Side-chain edits in a minibinder against polynucleotide kinase

The binder covers a helix and the loop that follows it on polynucleotide kinase from Phyllobacteriaceae, a surface that mixes small nonpolar side chains with polar and charged ones. Structures and changes in binding are all computed, and none has been checked by experiment.

Target sequence: MSGWIGVDFDRTLAVYNGWKGYNHLGEPIMPMVDRIKRWLANGVEVRIFTARWCDVENRQTLQTLMHAWLAKLDIPPLKITNEKDFDTIEIWDDIAVGVEPNTGQCRMGPTGRPLW

Starting binder, 76 residues: GKYKYFYLPGFSEEDTELYWQILKLLFEPKDEKTFEKKALKILKKMDKEDAEIVIDNVEQVSKKYAKKLRKIFKKV

Predicted starting complex, target first:
């Protein structure tokens, strides 16, 4: 399979109970961890897709913290990004709204907002 | 390869695997002699520039372990 799946970190891969600093990472959400492991075992590229990567000055520290967090779970050091590219095939994110292609219709989303 | 999608920029697949081994070593229960033995074995295999980058990265999360790794790296 060509391309990569992006997985958000806070509330998707790790428990999040409010911002506690750029260097605090929550406990793993094991169903998502196990899903990532299955993808990796089947040769699918996975990247951490996180807003935390917007903090450019702290990227080196964040990268090492996240890679250490992943290593505790026996997951290799995944690429970290906050951008899609032409090889992005899926995004797993608690705030994402699914859309039906070419229709302007949503399939589902977490917010419950009116579809105005 | 089994790690072709994981890397630090500029690292070979082999050095990316060795980086992963260093990170796992930090969290294993072990005594000082076991840590030194395993870390020396890993660092001897790494490109010297890559090893310096890994140790600098470890410093961001643990000054204690970075200091130990630098001491061991001098033996390489």
């Amino acid at each position: 399979m060509s391309g990569w799946i992006g997985v958000d970190f806070d509330r998707t891969l790790a428990v999040y109970n409010g911002w506690k600093g750029y260097n605090h990472l929550g406990e793993p959400i094991m169903p998502m961890v196990d899903r990532i492991k299955r993808w990796l075992a089947n040769g699918v590229e996975v990247r951490i897709f996180t807003a935390r990567w917007c903090d450019v000055e702290n990227r080196q520290t964040l990268q090492t913290l996240m890679h250490a967090w992943l290593a505790k779970l026996d997951i290799p050091p995944l690429k970290i990004t906050n951008e899609k590219d032409f090889d992005t095939i899926e995004i797993w994110d608690d705030i994402a709204v699914g859309v039906e292609p070419n229709t302007g219709q949503c399939r589902m989303g977490p917010t419950g907002r009116p579809l105005w | 390869g089994k790690y072709k999608y994981f890397y630090l920029p500029g690292f070979s697949e082999e050095d990316t695997e060795l980086y992963w081994q260093i990170l796992k070593l930090l969290f294993e229960p072990k005594d000082e002699k076991t840590f030194e033995k395993k870390a020396l074995k890993i660092l001897k295999k790494m490109d010297k520039e890559d090893a310096e980058i890994v140790i600098d990265n470890v410093e961001q999360v643990s000054k204690k372990y970075a200091k130990k790794l630098r001491k061991i790296f001098k033996k390489v």

The binder's first helix lies over target residues His67 to Pro77, its third helix meets Gln60 to Leu65, and its N-terminal loop passes near Pro76. This design is the initial running best, and each candidate is built from and compared with the running best of the moment.

The first candidate is K24D+F27L. Binder Lys24 packs on target Ala71 and forms a salt bridge with Asp74, while binder Phe27 rests on Ala68 and Lys72. The candidate ranks far lower, and no reliable pose emerges. An aspartate may repel Asp74, and leucine offers less surface than a ring, but the two effects cannot be separated.

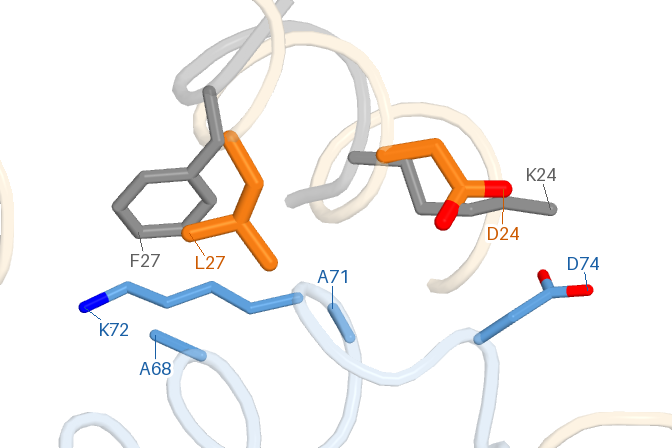
K24D+F27L is overlaid on the earlier pose, with old side chains gray, new ones orange, and target Ala68, Ala71, Lys72 and Asp74 blue. Dashes in these pictures mark polar contacts in a single prediction; the discussion ignores those that don't recur across predictions.

W20Q replaces a binder tryptophan that covers target Asp74 through Pro77 and hydrogen-bonds to the Ile75 backbone. The edit is predicted to impair binding. Glutamine keeps that bond and packs on Ala71, and binder Tyr7 and Thr16 gain contact with Pro77. These apparently do not make up for a broad ring lying against the prolines.

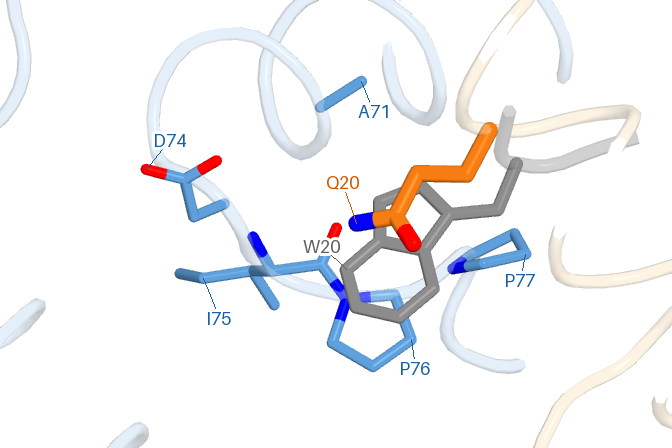
W20Q is shown with target Ala71 and Asp74 through Pro77.

Y5V+W20K changes the same tryptophan along with binder Tyr5, which only grazes target Lys79. The pair is predicted to destabilize the complex, and its placement is uncertain. A flexible, charged lysine is probably a poor cover for the prolines, although the valine may also contribute.

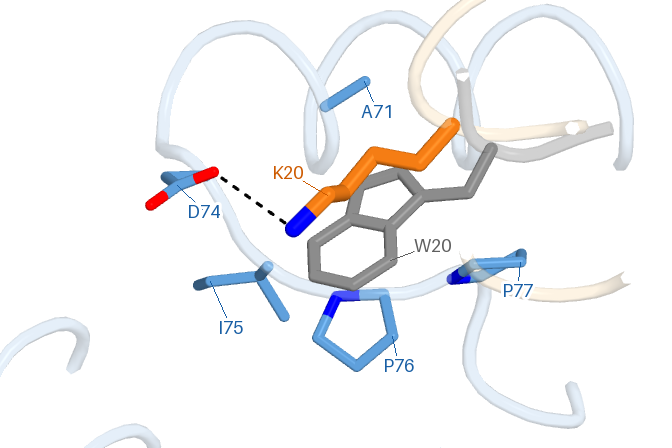
W20K appears beside target Ala71 and Asp74 through Pro77.

In Y5N+F6L, both edits fall in the binder's N-terminal loop, where Tyr5 brushes target Lys79 and Phe6 brushes Pro77 and Leu78. This candidate ranks higher and becomes the running best. The pose shifts: Leu6 packs on target Arg59 and Gln60 and makes a backbone hydrogen bond with Gln63, while Asn5 lightly touches Gln60. Shedding two underused rings may let the loop settle more closely.

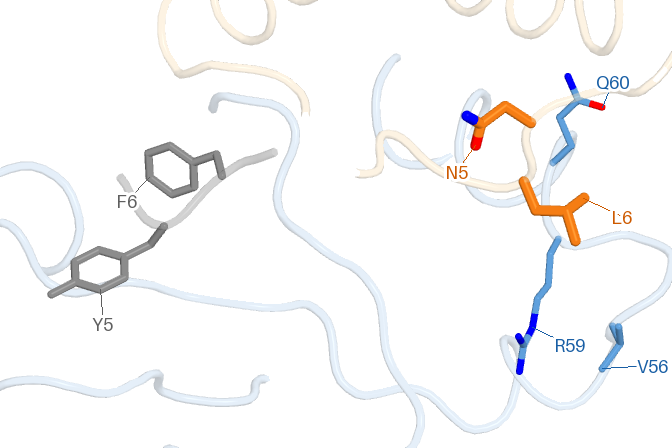
Y5N+F6L is shown near target Val56, Arg59 and Gln60, with the old binder overlaid on the new pose.

G1M+N57L alters binder Gly1, which has no lasting target contact, and Asn57 in the third helix, which hydrogen-bonds to target Gln60, packs on Thr64 and has a backbone hydrogen bond with it. The pair is predicted to improve binding greatly, and both edits are carried forward. The pose moves again, with Leu57 packing on target Gln60 and Met1 grazing Ala41. Binder Tyr3 now meets Leu40 and Pro76, and Asn5 meets Glu45. The gain may come from this wider rearrangement, and neither edit can be credited alone.

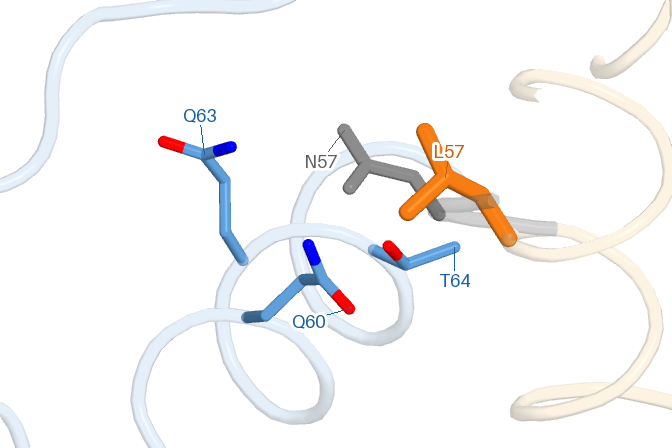
N57L is shown with target Gln60, Gln63 and Thr64.

Next comes Y19L+Q60T. Binder Tyr19 hydrogen-bonds to target His67 and packs on it and Pro77; binder Gln60 hydrogen-bonds to target Gln60 and Thr61 and packs on the latter. A large destabilization of the complex is predicted. In a different pose, Leu19 only skims Leu65 and Ala68, and binder Thr60 holds no steady contact. Losing the tyrosine's ring and hydroxyl plausibly removes an anchor, though the shorter residue at 60 may share the cost.

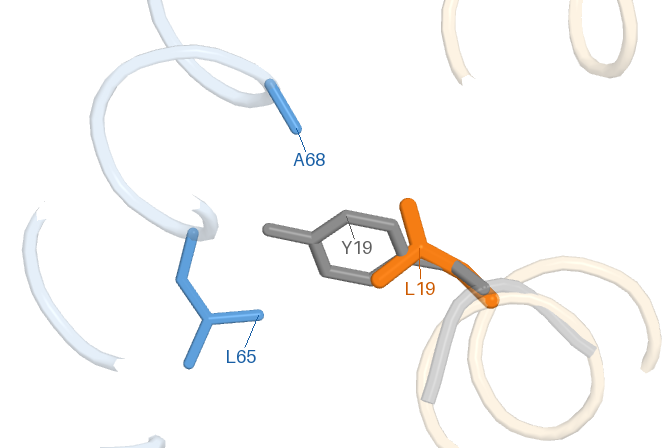
Y19L is shown near target Leu65 and Ala68, with the old binder overlaid on the new pose.

Y19H+W20V edits neighbouring binder aromatics: Tyr19, on target His67 and Pro77, and Trp20, now on Ala71 and Ile75 through Pro77. The candidate ranks much lower and has no dependable pose. Histidine has a shorter reach than tyrosine, and valine lacks both a ring and a side-chain hydrogen-bond donor, so the proline patch is probably left poorly covered.

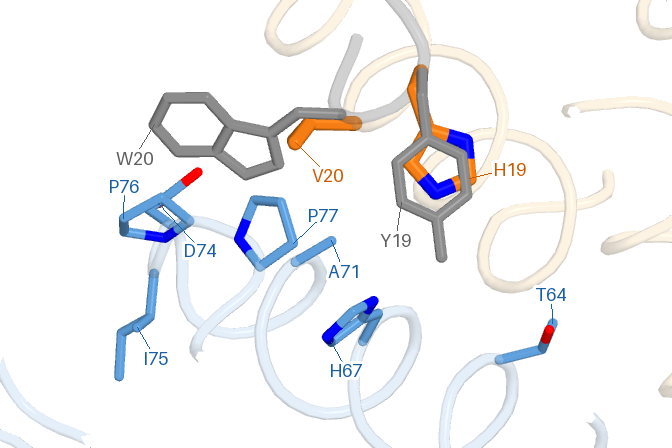
Y19H+W20V appears with target His67, Ala71 and Asp74 through Pro77.

With L8I+L57V, the edited binder residues are Leu8, in marginal contact with target Gln63 and His67, and Leu57, which packs on target Gln60. These edits are predicted to impair binding severely, and the binder cannot be placed with confidence. Valine is shorter than leucine and less favorable in a helix, which may matter, but there are no new contacts from which to judge.

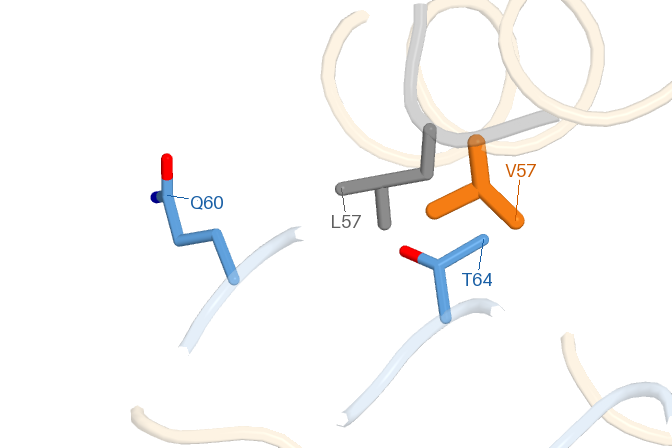
L57V is shown beside target Gln60 and Thr64.

L6E+F27M replaces binder Leu6, which by now packs on target Pro76 and Pro77, and Phe27, on Ala68 and Lys72. It ranks far below the running best. Met27 keeps the same partners, but Glu6 finds none, the pose shifts, and binder Tyr3 and Asn5 lose their packing. This pattern suggests that a charge beside the prolines dislodges the loop, although methionine is not tested alone.

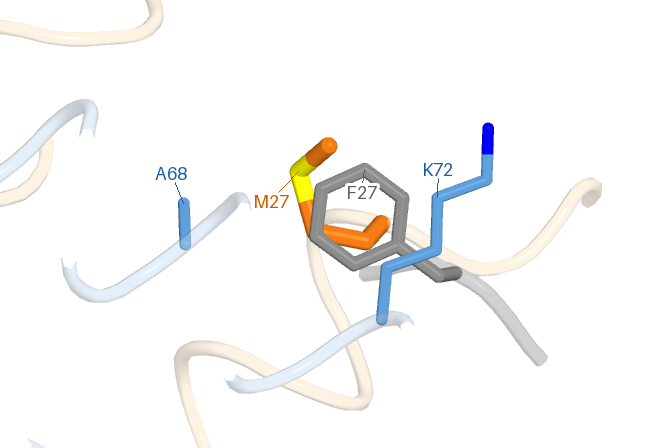
F27M is shown against target Ala68 and Lys72.

In Y7F+P9L, binder Tyr7 starts out packed on target Lys79 and joined to Pro77 by a hydrogen bond between backbones, while Pro9 just reaches Gln63. The prediction is a strongly destabilized complex. Phe7 moves to Gln63, Leu9 has no stable partner, and binder Leu6 leaves the prolines. A backbone bond needs no tyrosine hydroxyl, so its loss may reflect a change in loop shape, perhaps from removing the rigid proline.

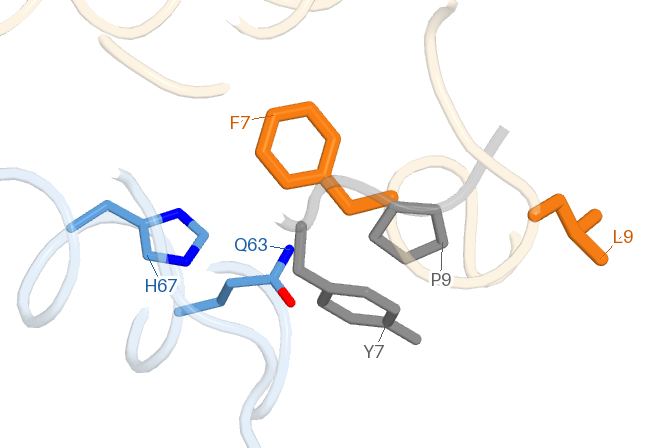
Y7F+P9L is shown near target Gln63 and His67, with the old binder overlaid on the new pose.

K24D+F27Y returns to binder Lys24, paired with target Asp74, and Phe27, on Ala68 and Lys72. It is predicted to impair binding sharply, leaving the pose unresolved. An aromatic ring is retained this time, which makes the charge reversal beside Asp74 the likelier cause, though the added hydroxyl could also fit badly.

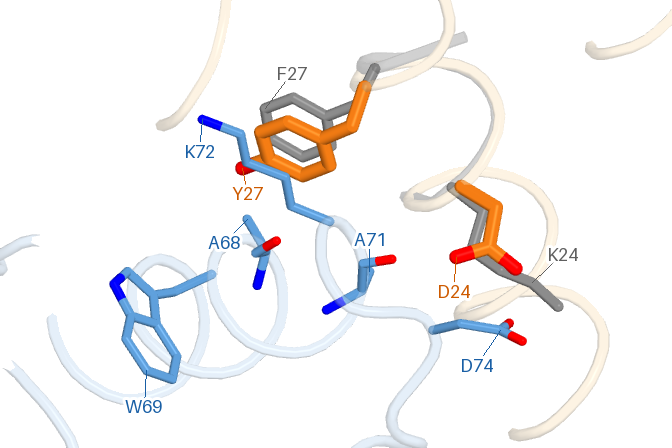
K24D+F27Y is overlaid on the earlier pose beside target Ala68, Ala71, Lys72 and Asp74.

Q60V changes only binder Gln60, which hydrogen-bonds to target Gln60 and Thr61 and packs on Thr61. The edit is predicted to stabilize the complex and joins the running best. Val60 packs on Thr61, Thr64 and Leu65. In the binder's loop, Lys4 gains a hydrogen bond to the Gly43 backbone and Asn5 reaches Leu78, while Tyr3 leaves Leu40 and Pro76 and Leu6 leaves Pro76. Compact nonpolar packing seems worth more here than hydrogen bonds that compete with water. The similarly sized threonine tried earlier is more polar and came with Y19L.

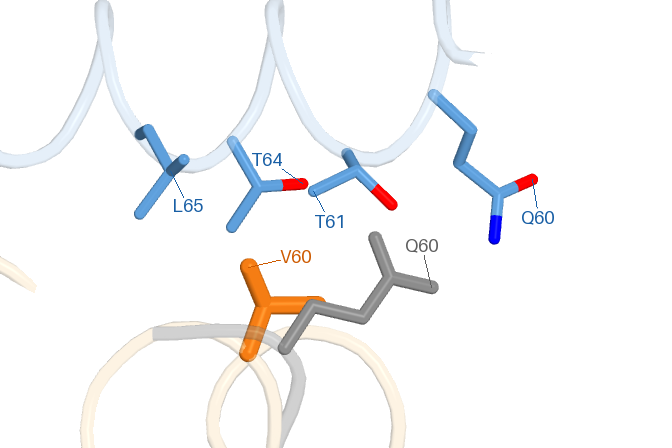
Q60V is shown with target Gln60, Thr61, Thr64 and Leu65.

L23I+K24R involves binder Leu23, packed on target His67, and Lys24, on Ala71 and Asp74. The candidate ranks far lower. Ile23 packs on Ala68 instead, and Arg24 only grazes Ala71, with no salt bridge. Binder Lys4 and Trp20 also lose their hydrogen bonds to the target backbone. Preserving charge and hydrophobicity is apparently not enough when the side-chain shapes change.

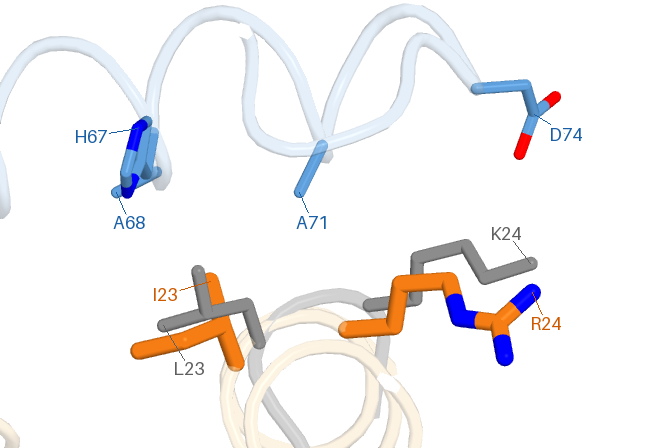
L23I+K24R appears with target His67, Ala68, Ala71 and Asp74.

P9Y+F27W enlarges binder Pro9, at the edge of target Gln63, and Phe27, on Ala68 and Lys72. A marked impairment of binding is predicted. Trp27 adds packing on Ala71 and a hydrogen bond to the Ala68 backbone, but Tyr9 only brushes Gln60 and Gln63. Binder Lys4 loses its bond to Gly43, and Asn5 its contacts with Leu40 and Val44. The loosened loop probably outweighs any local gain.

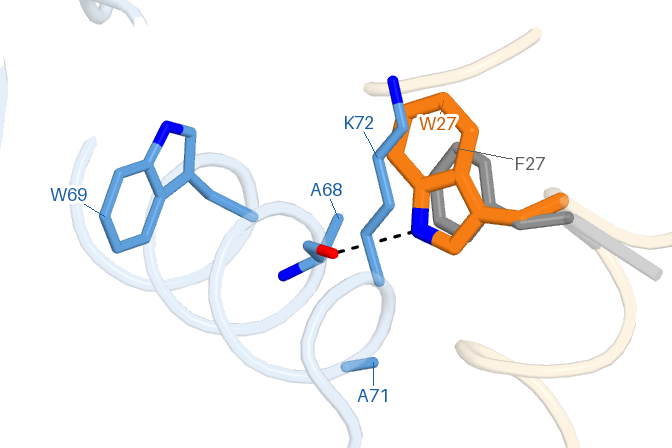
F27W is shown against target Ala68, Trp69, Ala71 and Lys72.

In W20F+L23H, the starting contacts are those of binder Trp20 with target Ile75 through Pro77 and of Leu23 with His67. The pair is predicted to destabilize the complex greatly, and no trustworthy pose results. Phenylalanine cannot donate the indole's hydrogen bond to Ile75, and histidine makes a nonpolar contact polar; either could be responsible.

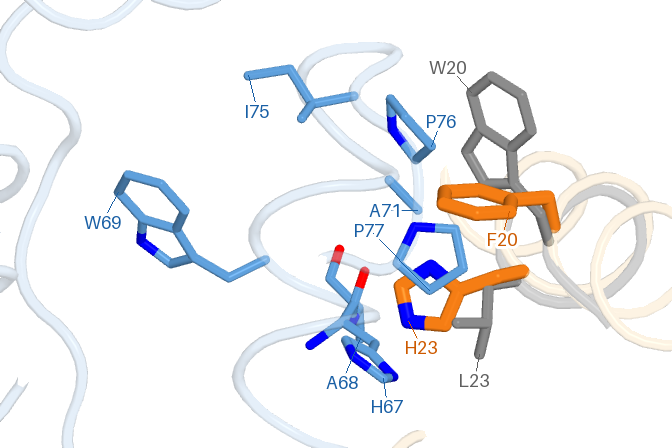
W20F+L23H is overlaid on the earlier pose near target His67, Ala71 and Ile75 through Pro77.

K4T+Y7T edits binder Lys4, which bonds to the target's Gly43 backbone and packs on Glu45, and Tyr7, which lies on Pro77 and Lys79. It ranks much lower. The pose shifts, Thr4 has no persistent contact, and Thr7 moves to Gln63. Binder Asn5 loses Leu40, Val44 and Glu45, although Trp20 regains Asp74. The long side chains may be what holds this loop in place.

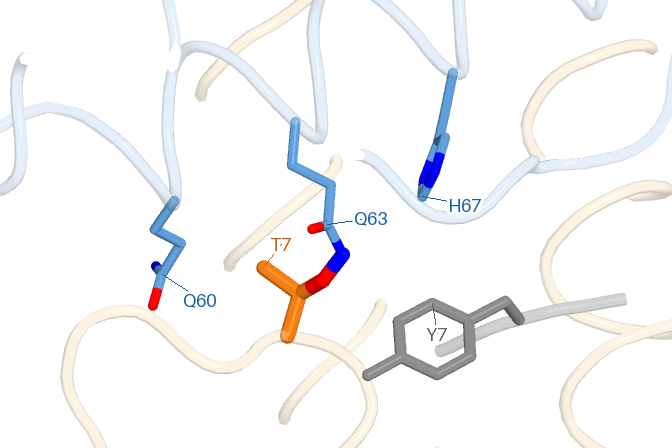
Y7T is shown near target Gln60, Gln63 and His67, with the old binder overlaid on the new pose.

K24N+F27W replaces binder Lys24, on target Ala71 and Asp74, together with Phe27, on Ala68 and Lys72. The edits are predicted to impair binding heavily, and the pose is uncertain. Trp27 was accommodated earlier with Lys24 present, so the missing salt bridge is a reasonable suspect, even without an opposing charge.

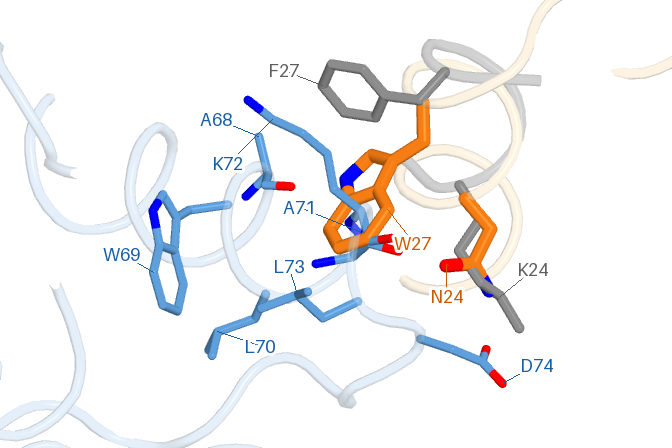
K24N+F27W is overlaid on the earlier pose beside target Ala68 through Asp74.

The best design overall carries G1M+Y5N+F6L+N57L+Q60V. It ranks far higher than the starting binder, and its interface is predicted with confidence.

Final sequence: MKYKNLYLPGFSEEDTELYWQILKLLFEPKDEKTFEKKALKILKKMDKEDAEIVIDLVEVVSKKYAKKLRKIFKKV

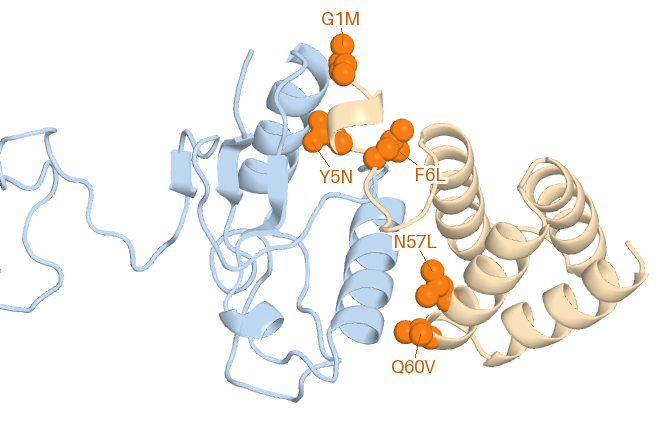
The final complex is shown with the target pale blue, the binder pale orange, and side chains that differ from the start as orange spheres.

On this target, the predictions favor a first helix that keeps Trp20 over target Ile75 to Pro77, supplying both a broad ring and a hydrogen-bond donor. Around it, they favor Tyr19 and Leu23 on His67, Lys24 paired with Asp74, and Phe27 on Ala68 and Lys72. In the third helix they favor aliphatic side chains: Leu57 on target Gln60, Val60 on Thr61, Thr64 and Leu65, and the unedited Val61 on Ala68. The binder's loop does best with Lys4 reaching Gly43 and Glu45, a small polar Asn5 bonded to the Val44 and Val46 backbone, and Leu6 and Tyr7 against Pro77.

The predictions argue against shrinking Trp20, placing an acid at binder position 6 or 24, and replacing Pro9 with a bulky residue. Even conservative swaps can disturb distant contacts. Only W20Q and Q60V are tested singly, so the preferences at the other edited positions are inferred from pairs.